# Shaping a minibinder for a DUF6916 family protein

The target is a DUF6916 family protein from Pseudooctadecabacter sp.

Target sequence: MSVDLAKLTAHACKPLVGTAFTVRYGDADLRLVVDNIKVFEGSDIRDRHVVIDGVDAPARQAFALTLIGPQSPELPQGMYDLSHPTLGTNGLFLGCFGKDADGMLYEIVFN

Starting binder: RDRYNPRNDALREKAYSAMASYGINPNQIGSPELKREYADIQARIYDAINEGDVAELERLIAELDRLLRRVLAQ

The predicted pose of the binder on its target:
Amino acid sequence: MSVDLAKLTAHACKPLVGTAFTVRYGDADLRLVVDNIKVFEGSDIRDRHVVIDGVDAPARQAFALTLIGPQSPELPQGMYDLSHPTLGTNGLFLGCFGKDADGMLYEIVFN
Amino acid sequence: RDRYNPRNDALREKAYSAMASYGINPNQIGSPELKREYADIQARIYDAINEGDVAELERLIAELDRLLRRVLAQ
């Protein structure tokens, strides 16, 4: 199954809650479990098409997948090759916004 | 999980709304230099949100605007 991330929507991601991305970090493979989906309501301006580097960027509401990873190691914010059984392997920016008793909290924003 | 820190949630909404207004998916930026610059600005935005640094966040949003105009000009 091949998924075009430029066209992915929050609705299409609902079945991914509870599934995990895998990322290679050093000598380890880390599992980042999809915890929830946050939709950004002020992003409806993205309903307009935009051309980016010759690619038509279809309109969609911006959203984020919140991910929980292990308490350690703490992944620095940045670009990673993240593998998902449904989405495949993609270079994605992984943001970090803290940790709690469940682990490190990250997010992937689709804007 | 939606309630990590209400102040940080407001700052996240501000930042992500600004990024979303350009409709640019950083994974679709073809130029490696521009893609790296975008990722750097994103990382600094997350840092500003986590620190609650509104002034820095506003500066980074302006910096992002200038970068995205360069992306769209290509």

All structures and binding effects here are computed rather than measured, and may be mistaken.

## The loops and first helix

Problem: What happens when the binder's loops take two substitutions, tyrosine 4 to glycine and asparagine 25 to glutamine?

Solution: The variant comes out level in the prediction, so the starting design remains the baseline. Gly4 gives up the packing on target Phe97, which binder Tyr46 picks up. Where Asn25 only grazed the target, the longer Gln25 meets its Phe110 and hydrogen-bonds to its Val109 backbone. Gains and losses may cancel.

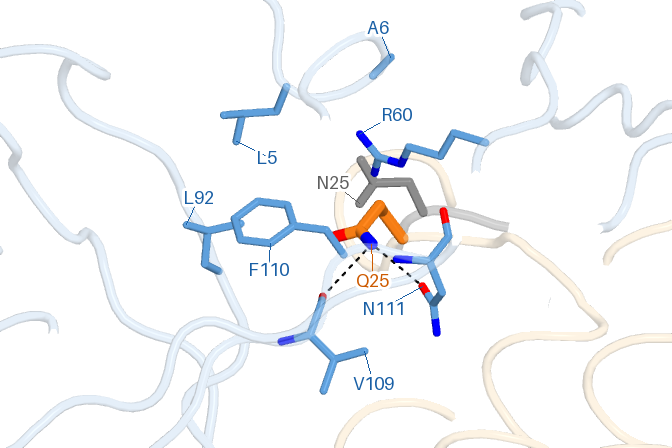
Asparagine 25 to glutamine near target Val109 and Phe110, with the old side chain gray, the new one orange and target residues blue. Only one of the repeated predictions is pictured each time, with dashes for its possible hydrogen bonds; a bond that most other predictions lack is treated as absent in the text.

Problem: What about methionine 19 to phenylalanine in helix 1, with isoleucine 24 to asparagine and isoleucine 29 to valine in the following loop?

Solution: Again the prediction is about even, and the baseline stands. Phe19 gains a backbone hydrogen bond to target Asn111, but polar Asn24 loses the hydrophobic contact with target Ile52. Position 29 stays marginal.

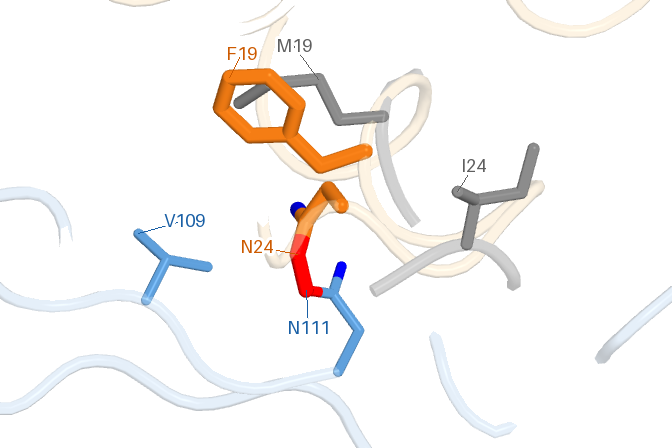
Isoleucine 24 to asparagine and methionine 19 to phenylalanine near target Val109 and Asn111, with the old binder overlaid on the new pose.

Problem: How does the binder fare with glutamate 13 to aspartate and tyrosine 16 to histidine in helix 1, plus aspartate 47 to threonine in helix 2?

Solution: It comes out far ahead in the prediction and becomes the baseline. Glu13 lay against target Phe40, whereas Asp13 forms a salt bridge with target Lys38. His16 trades contact with the target's Val109 for Lys38 and Glu107, keeping the Phe40 packing and the hydrogen bond to Glu107. Thr47 retains the bond to target Gln77. Compact polar groups plausibly suit this charged patch, though no single substitution can take the credit.

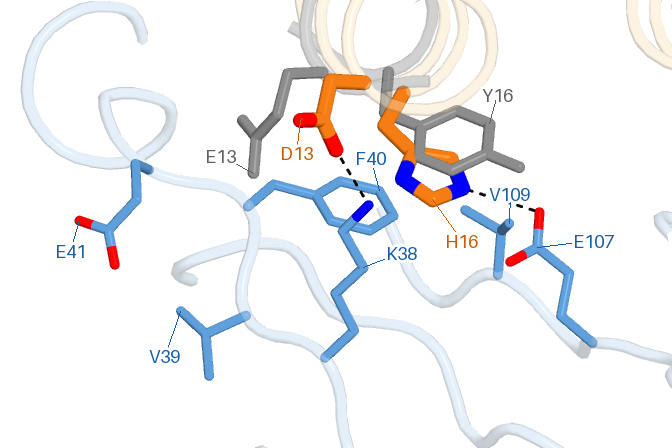
Tyrosine 16 to histidine and glutamate 13 to aspartate beside target Lys38, Phe40 and Glu107.

## The helices facing the target's strands

Problem: What follows from arginine 12 to isoleucine in helix 1 and tyrosine 46 to arginine in helix 2?

Solution: This variant falls far behind in the prediction and is dropped. It has no reliable pose, so only the old contacts can guide us. Arg12 paired with target Glu107, while Tyr46 hydrogen-bonded to that residue and lay across the target's Gln77, Phe93 and Gly95. Losing the charge, the ring or both could be responsible.

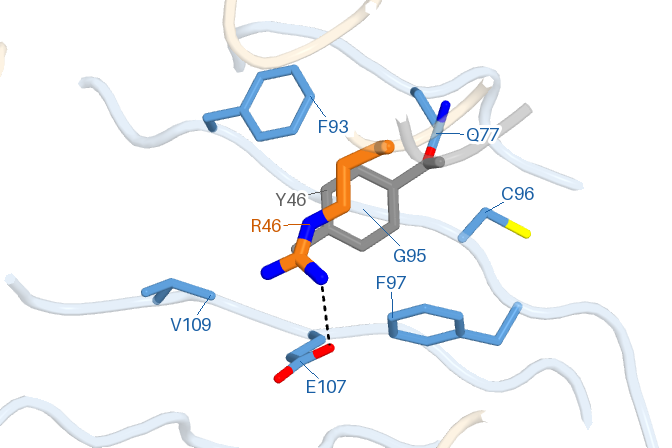
Tyrosine 46 to arginine among target Gln77, Phe93, Gly95 and Glu107.

Problem: What does arginine 12 to glutamate do alone?

Solution: The prediction puts it behind, and Arg12 stays. Glu12 turns repulsion from target Lys38 into a salt bridge, but its negative charge now faces target Glu107. The pose shifts, and binder Asp13 and His16 lose their bonds to Lys38 and Glu107 respectively. Pairing position 12 with Glu107 appears to matter more.

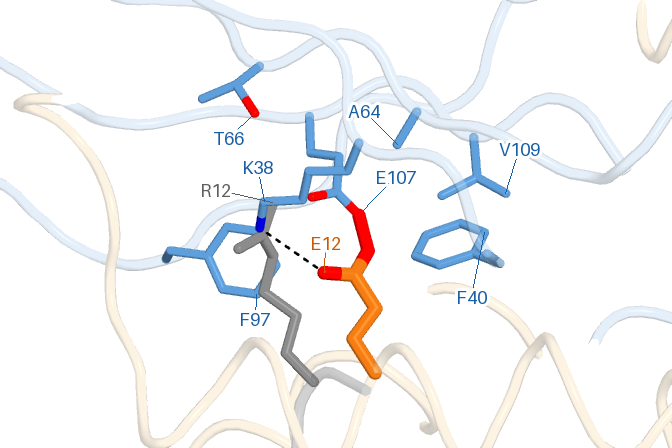
Arginine 12 to glutamate near target Lys38, Phe40 and Glu107.

Problem: Where do histidine 16 to tyrosine, glutamine 42 to methionine and leucine 72 to alanine, one in each helix, leave the design?

Solution: They leave it behind in the prediction and are discarded. In a shifted pose, Tyr16 rests on target Phe40 and Val109 without histidine's bond to Glu107. Met42 still meets target Phe93, while little Ala72 loses target Ile52. Either loss could contribute.

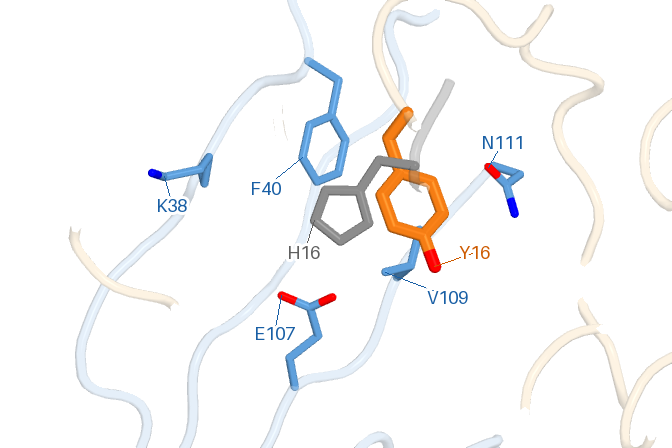
Histidine 16 to tyrosine near target Lys38, Phe40, Glu107 and Val109.

Problem: How does glutamine 42 to glutamate, in helix 2, compare?

Solution: It comes out ahead in the prediction, giving a new baseline. The two side chains are similar in shape and both lie against target Phe93. The added negative charge finds no partner, so the contacts leave the gain unexplained.

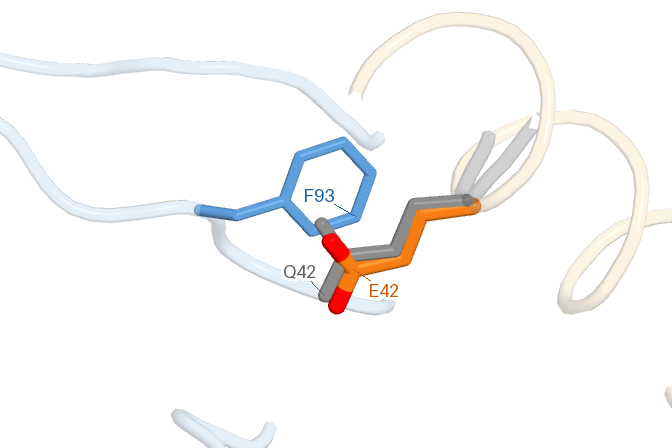
Glutamine 42 to glutamate beside target Phe93.

Problem: What comes of arginine 1 to serine at the binder's tip, with alanine 39 to valine in helix 2?

Solution: The pair moves ahead in the prediction, and both join the baseline. Arg1 had no lasting contact, and Ser1 only brushes target Lys99. Val39 reaches target Met79 as well as the Phe93 that alanine touched, while binder Asn25 gains a hydrogen bond to target Asn111. Fuller hydrophobic packing is a plausible cause, though valine is not tested alone.

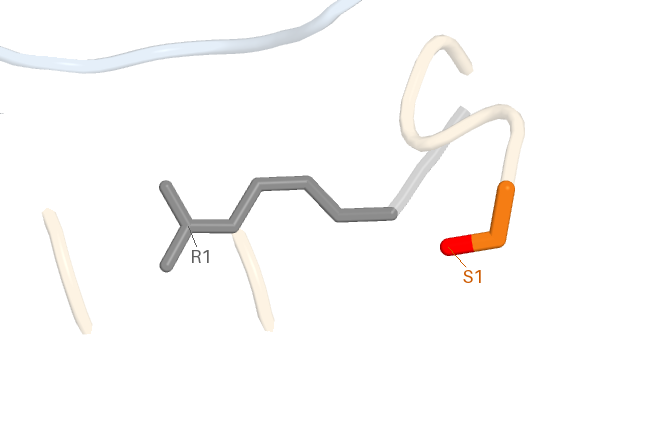
Arginine 1 to serine, with the old binder overlaid on the new pose and no target residue near enough to draw.

Problem: What is the effect of leucine 72 to glutamate in helix 3?

Solution: The variant lands far behind in the prediction, so leucine stays. Leu72 rested on the target's Arg48 and Val50, whereas Glu72 scarcely reaches that loop and forms no salt bridge. Binder Asn25 also loses its bonds to target Asn111. A sizeable nonpolar side chain seems to steady this edge, consistent with the earlier alanine variant.

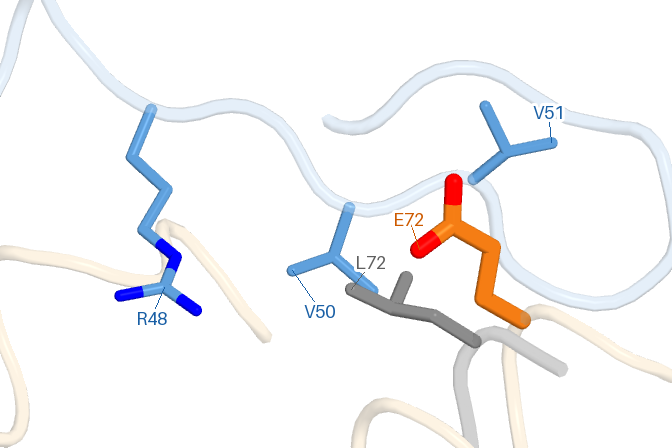
Leucine 72 to glutamate near target Arg48, Val50 and Val51.

Problem: What if the first two helices take histidine 16 to tryptophan, glutamate 42 to tryptophan and asparagine 50 to leucine?

Solution: In the prediction this comes out far behind, and none is kept. Trp16 still bonds to target Glu107 but loses the hydrogen bond to Lys38. Trp42 spreads from target Phe93 to Val109 and Asn111, and Leu50 cannot make asparagine's bond to the target's Cys96 backbone. The extra bulk apparently fails to repay the lost polar contacts.

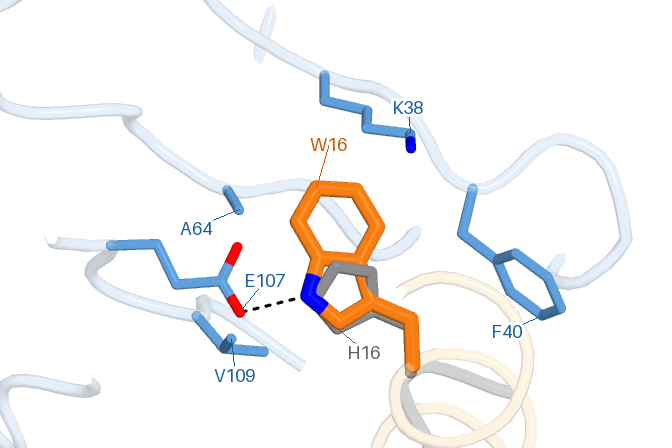
Histidine 16 to tryptophan beside target Lys38, Ala64 and Glu107.

## The first helix and the target's C-terminus

Problem: Does asparagine 8 to glutamine, early in helix 1, make a difference?

Solution: The prediction is essentially unchanged, as is the baseline. Asn8 has no stable contact, and the longer Gln8 merely skims target Phe97.

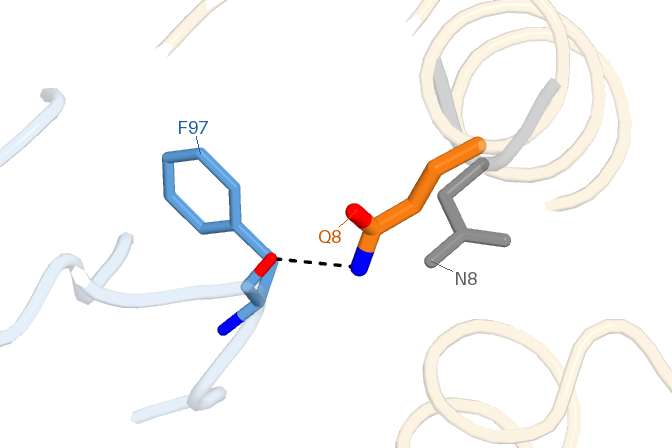
Asparagine 8 to glutamine near target Phe97.

Problem: And methionine 19 to leucine, further along that helix?

Solution: It finishes far behind in the prediction, and Met19 is retained. Methionine only brushed target Val109 and Asn111. Leu19 gains a backbone bond to Asn111, while binder Asn25 loses a bond to that same residue. Disturbing Asn25 may be the cost, but phenylalanine was tolerated in an earlier combination, and the contacts hardly explain so large a drop.

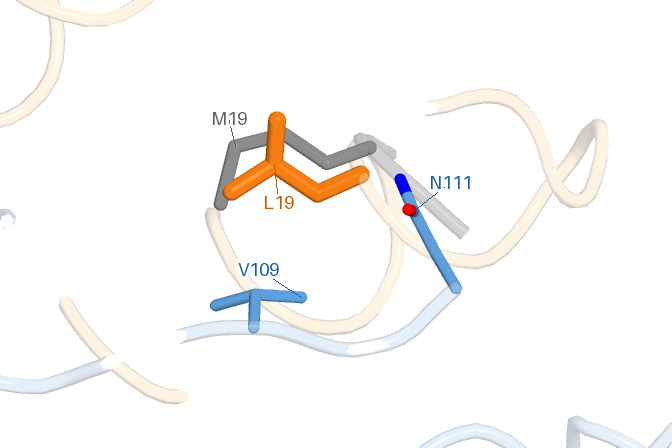
Methionine 19 to leucine near target Val109 and Asn111.

Problem: How do alanine 18 to leucine in helix 1 and asparagine 25 to glutamine fare together?

Solution: They trail far behind in the prediction and are set aside. Position 18 has no lasting contact either way. Asn25 packed against target Phe110 and Asn111 and bonded twice to the latter, all of which Gln25 exchanges for a bond to the Val109 backbone. Binder His16 also loses target Lys38, suggesting that the disturbance spreads.

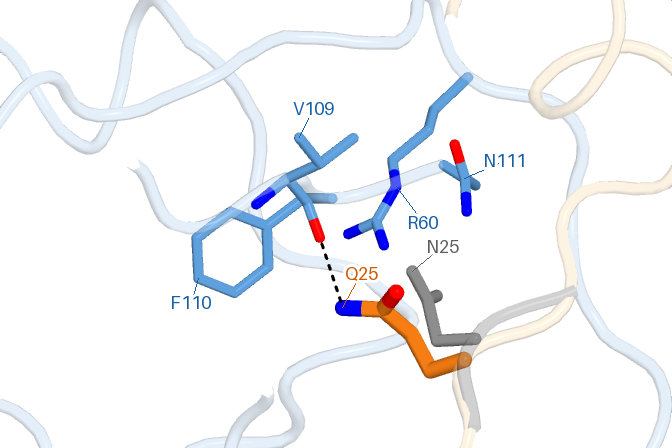
Asparagine 25 to glutamine near target Val109, Phe110 and Asn111.

Problem: What do tyrosine 4 to glycine and asparagine 25 to glutamine do on the present baseline?

Solution: This time they come out behind in the prediction and are not adopted. Position 4 is marginal before and after. Gln25 keeps the bonds to target Asn111 and adds one to the Val109 backbone, yet binder Ile24 and Leu72 both leave target Val50. Now that Asn25 is well engaged, lengthening it may cost packing nearby.

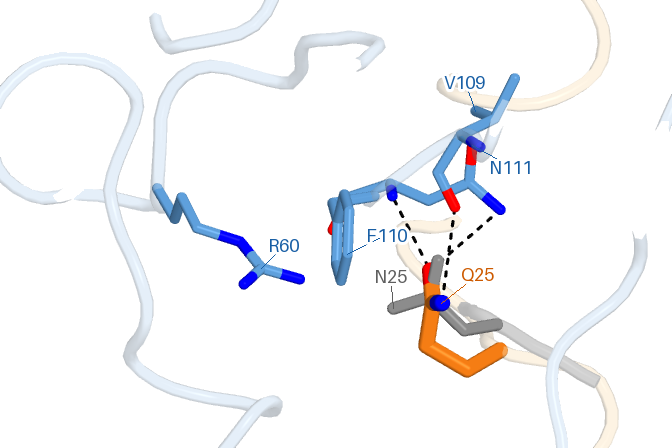
Asparagine 25 to glutamine beside target Arg60, Val109, Phe110 and Asn111.

Problem: What if asparagine 25 to glutamine comes with glycine 23 to glutamate in the same loop?

Solution: The baseline holds, with the variant behind in the prediction. Glu23 presses on target Asn111, which glycine only grazed. Gln25 still bonds to Asn111, but its backbone partner becomes target Val109. The pose shifts, and binder Ala20 and Ile24 lose backbone bonds to target Arg46 and Asn111 respectively. The loop may fit poorly with larger residues.

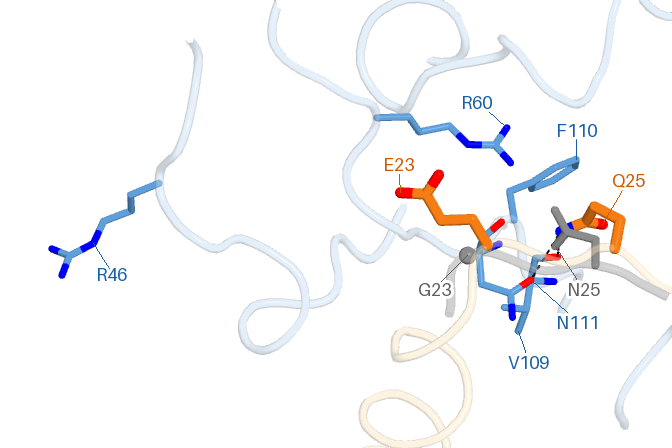
Asparagine 25 to glutamine and glycine 23 to glutamate near target Arg46, Val109 and Asn111.

## The rim of the interface

Problem: What does serine 17 to glutamate change in helix 1?

Solution: It comes out about level in the prediction and is not carried forward. Neither side chain holds on to the target. Binder Ile24 and Leu72 slip off target Val50 without evident cost, so that loss alone cannot explain the earlier setbacks.

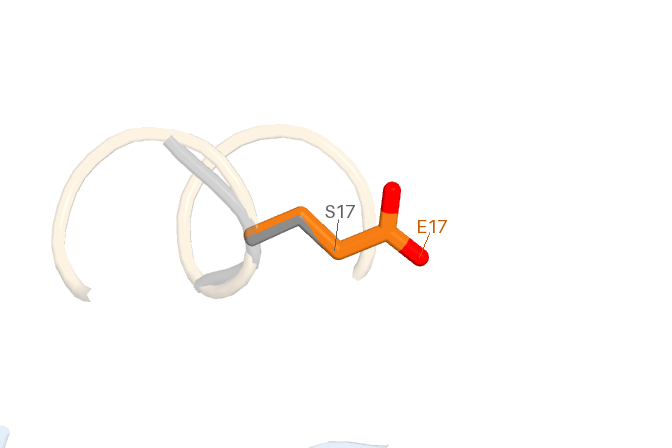
Serine 17 to glutamate, with no target residue near enough to draw.

Problem: And glycine 52 to glutamate, in the loop after helix 2?

Solution: The prediction is a near tie, leaving the baseline in place. Neither residue engages the target, so the new charge has no partner there. Packing on target Val50 again lapses.

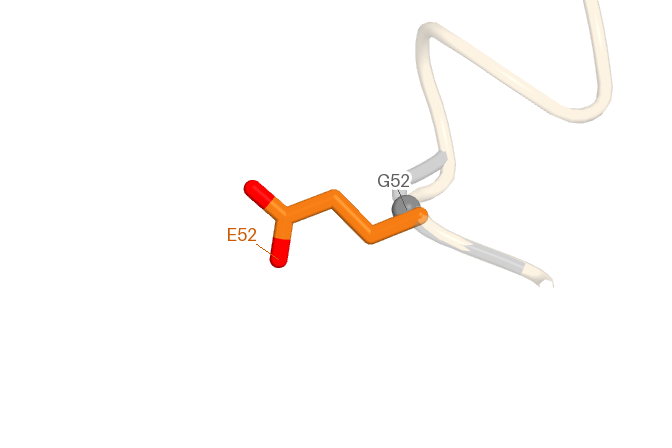
Glycine 52 to glutamate, with no target residue within drawing range.

## What this target wants

The best design carries Ser1, Asp13, His16, Val39, Glu42 and Thr47. It comes out far ahead of the start in the prediction, with a confidently modelled interface.

Final binder: SDRYNPRNDALRDKAHSAMASYGINPNQIGSPELKREYVDIEARIYTAINEGDVAELERLIAELDRLLRRVLAQ

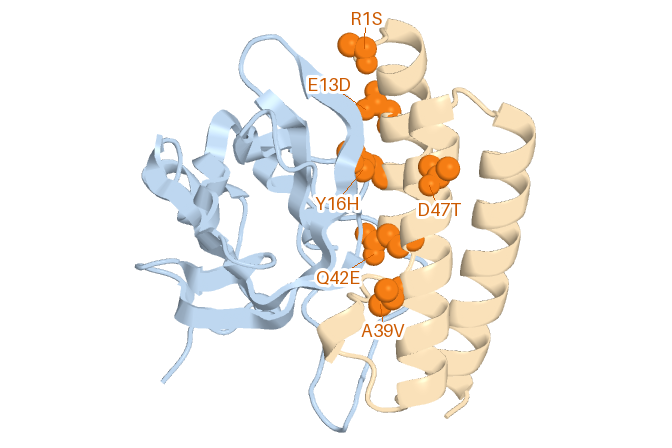
The final complex, with the target pale blue, the binder pale orange and side chains that differ from the start as orange spheres.

The predictions favor complementary charges on helix 1: Arg12 for target Glu107, Asp13 for target Lys38, and a compact His16 bonding to both. On helix 2 they favor Val39, Glu42 and aromatic Tyr46 around target Phe93, with polar Thr47 and Asn50 bonding to the target's Gln77 and Cys96 backbone. They also favor a short amide at 25 for target Asn111, methionine at 19, and nonpolar Ile24 and Leu72 against the target's loop around Val50. Several of these preferences rest on combined substitutions or contacts alone.

The clearest things to avoid are glutamate at 12 or 72 and leucine at 19. Larger rings at 16 and glutamine at 25 are also suspect, though never tested singly, while the substitutions at 8, 17 and 52 make little predicted difference.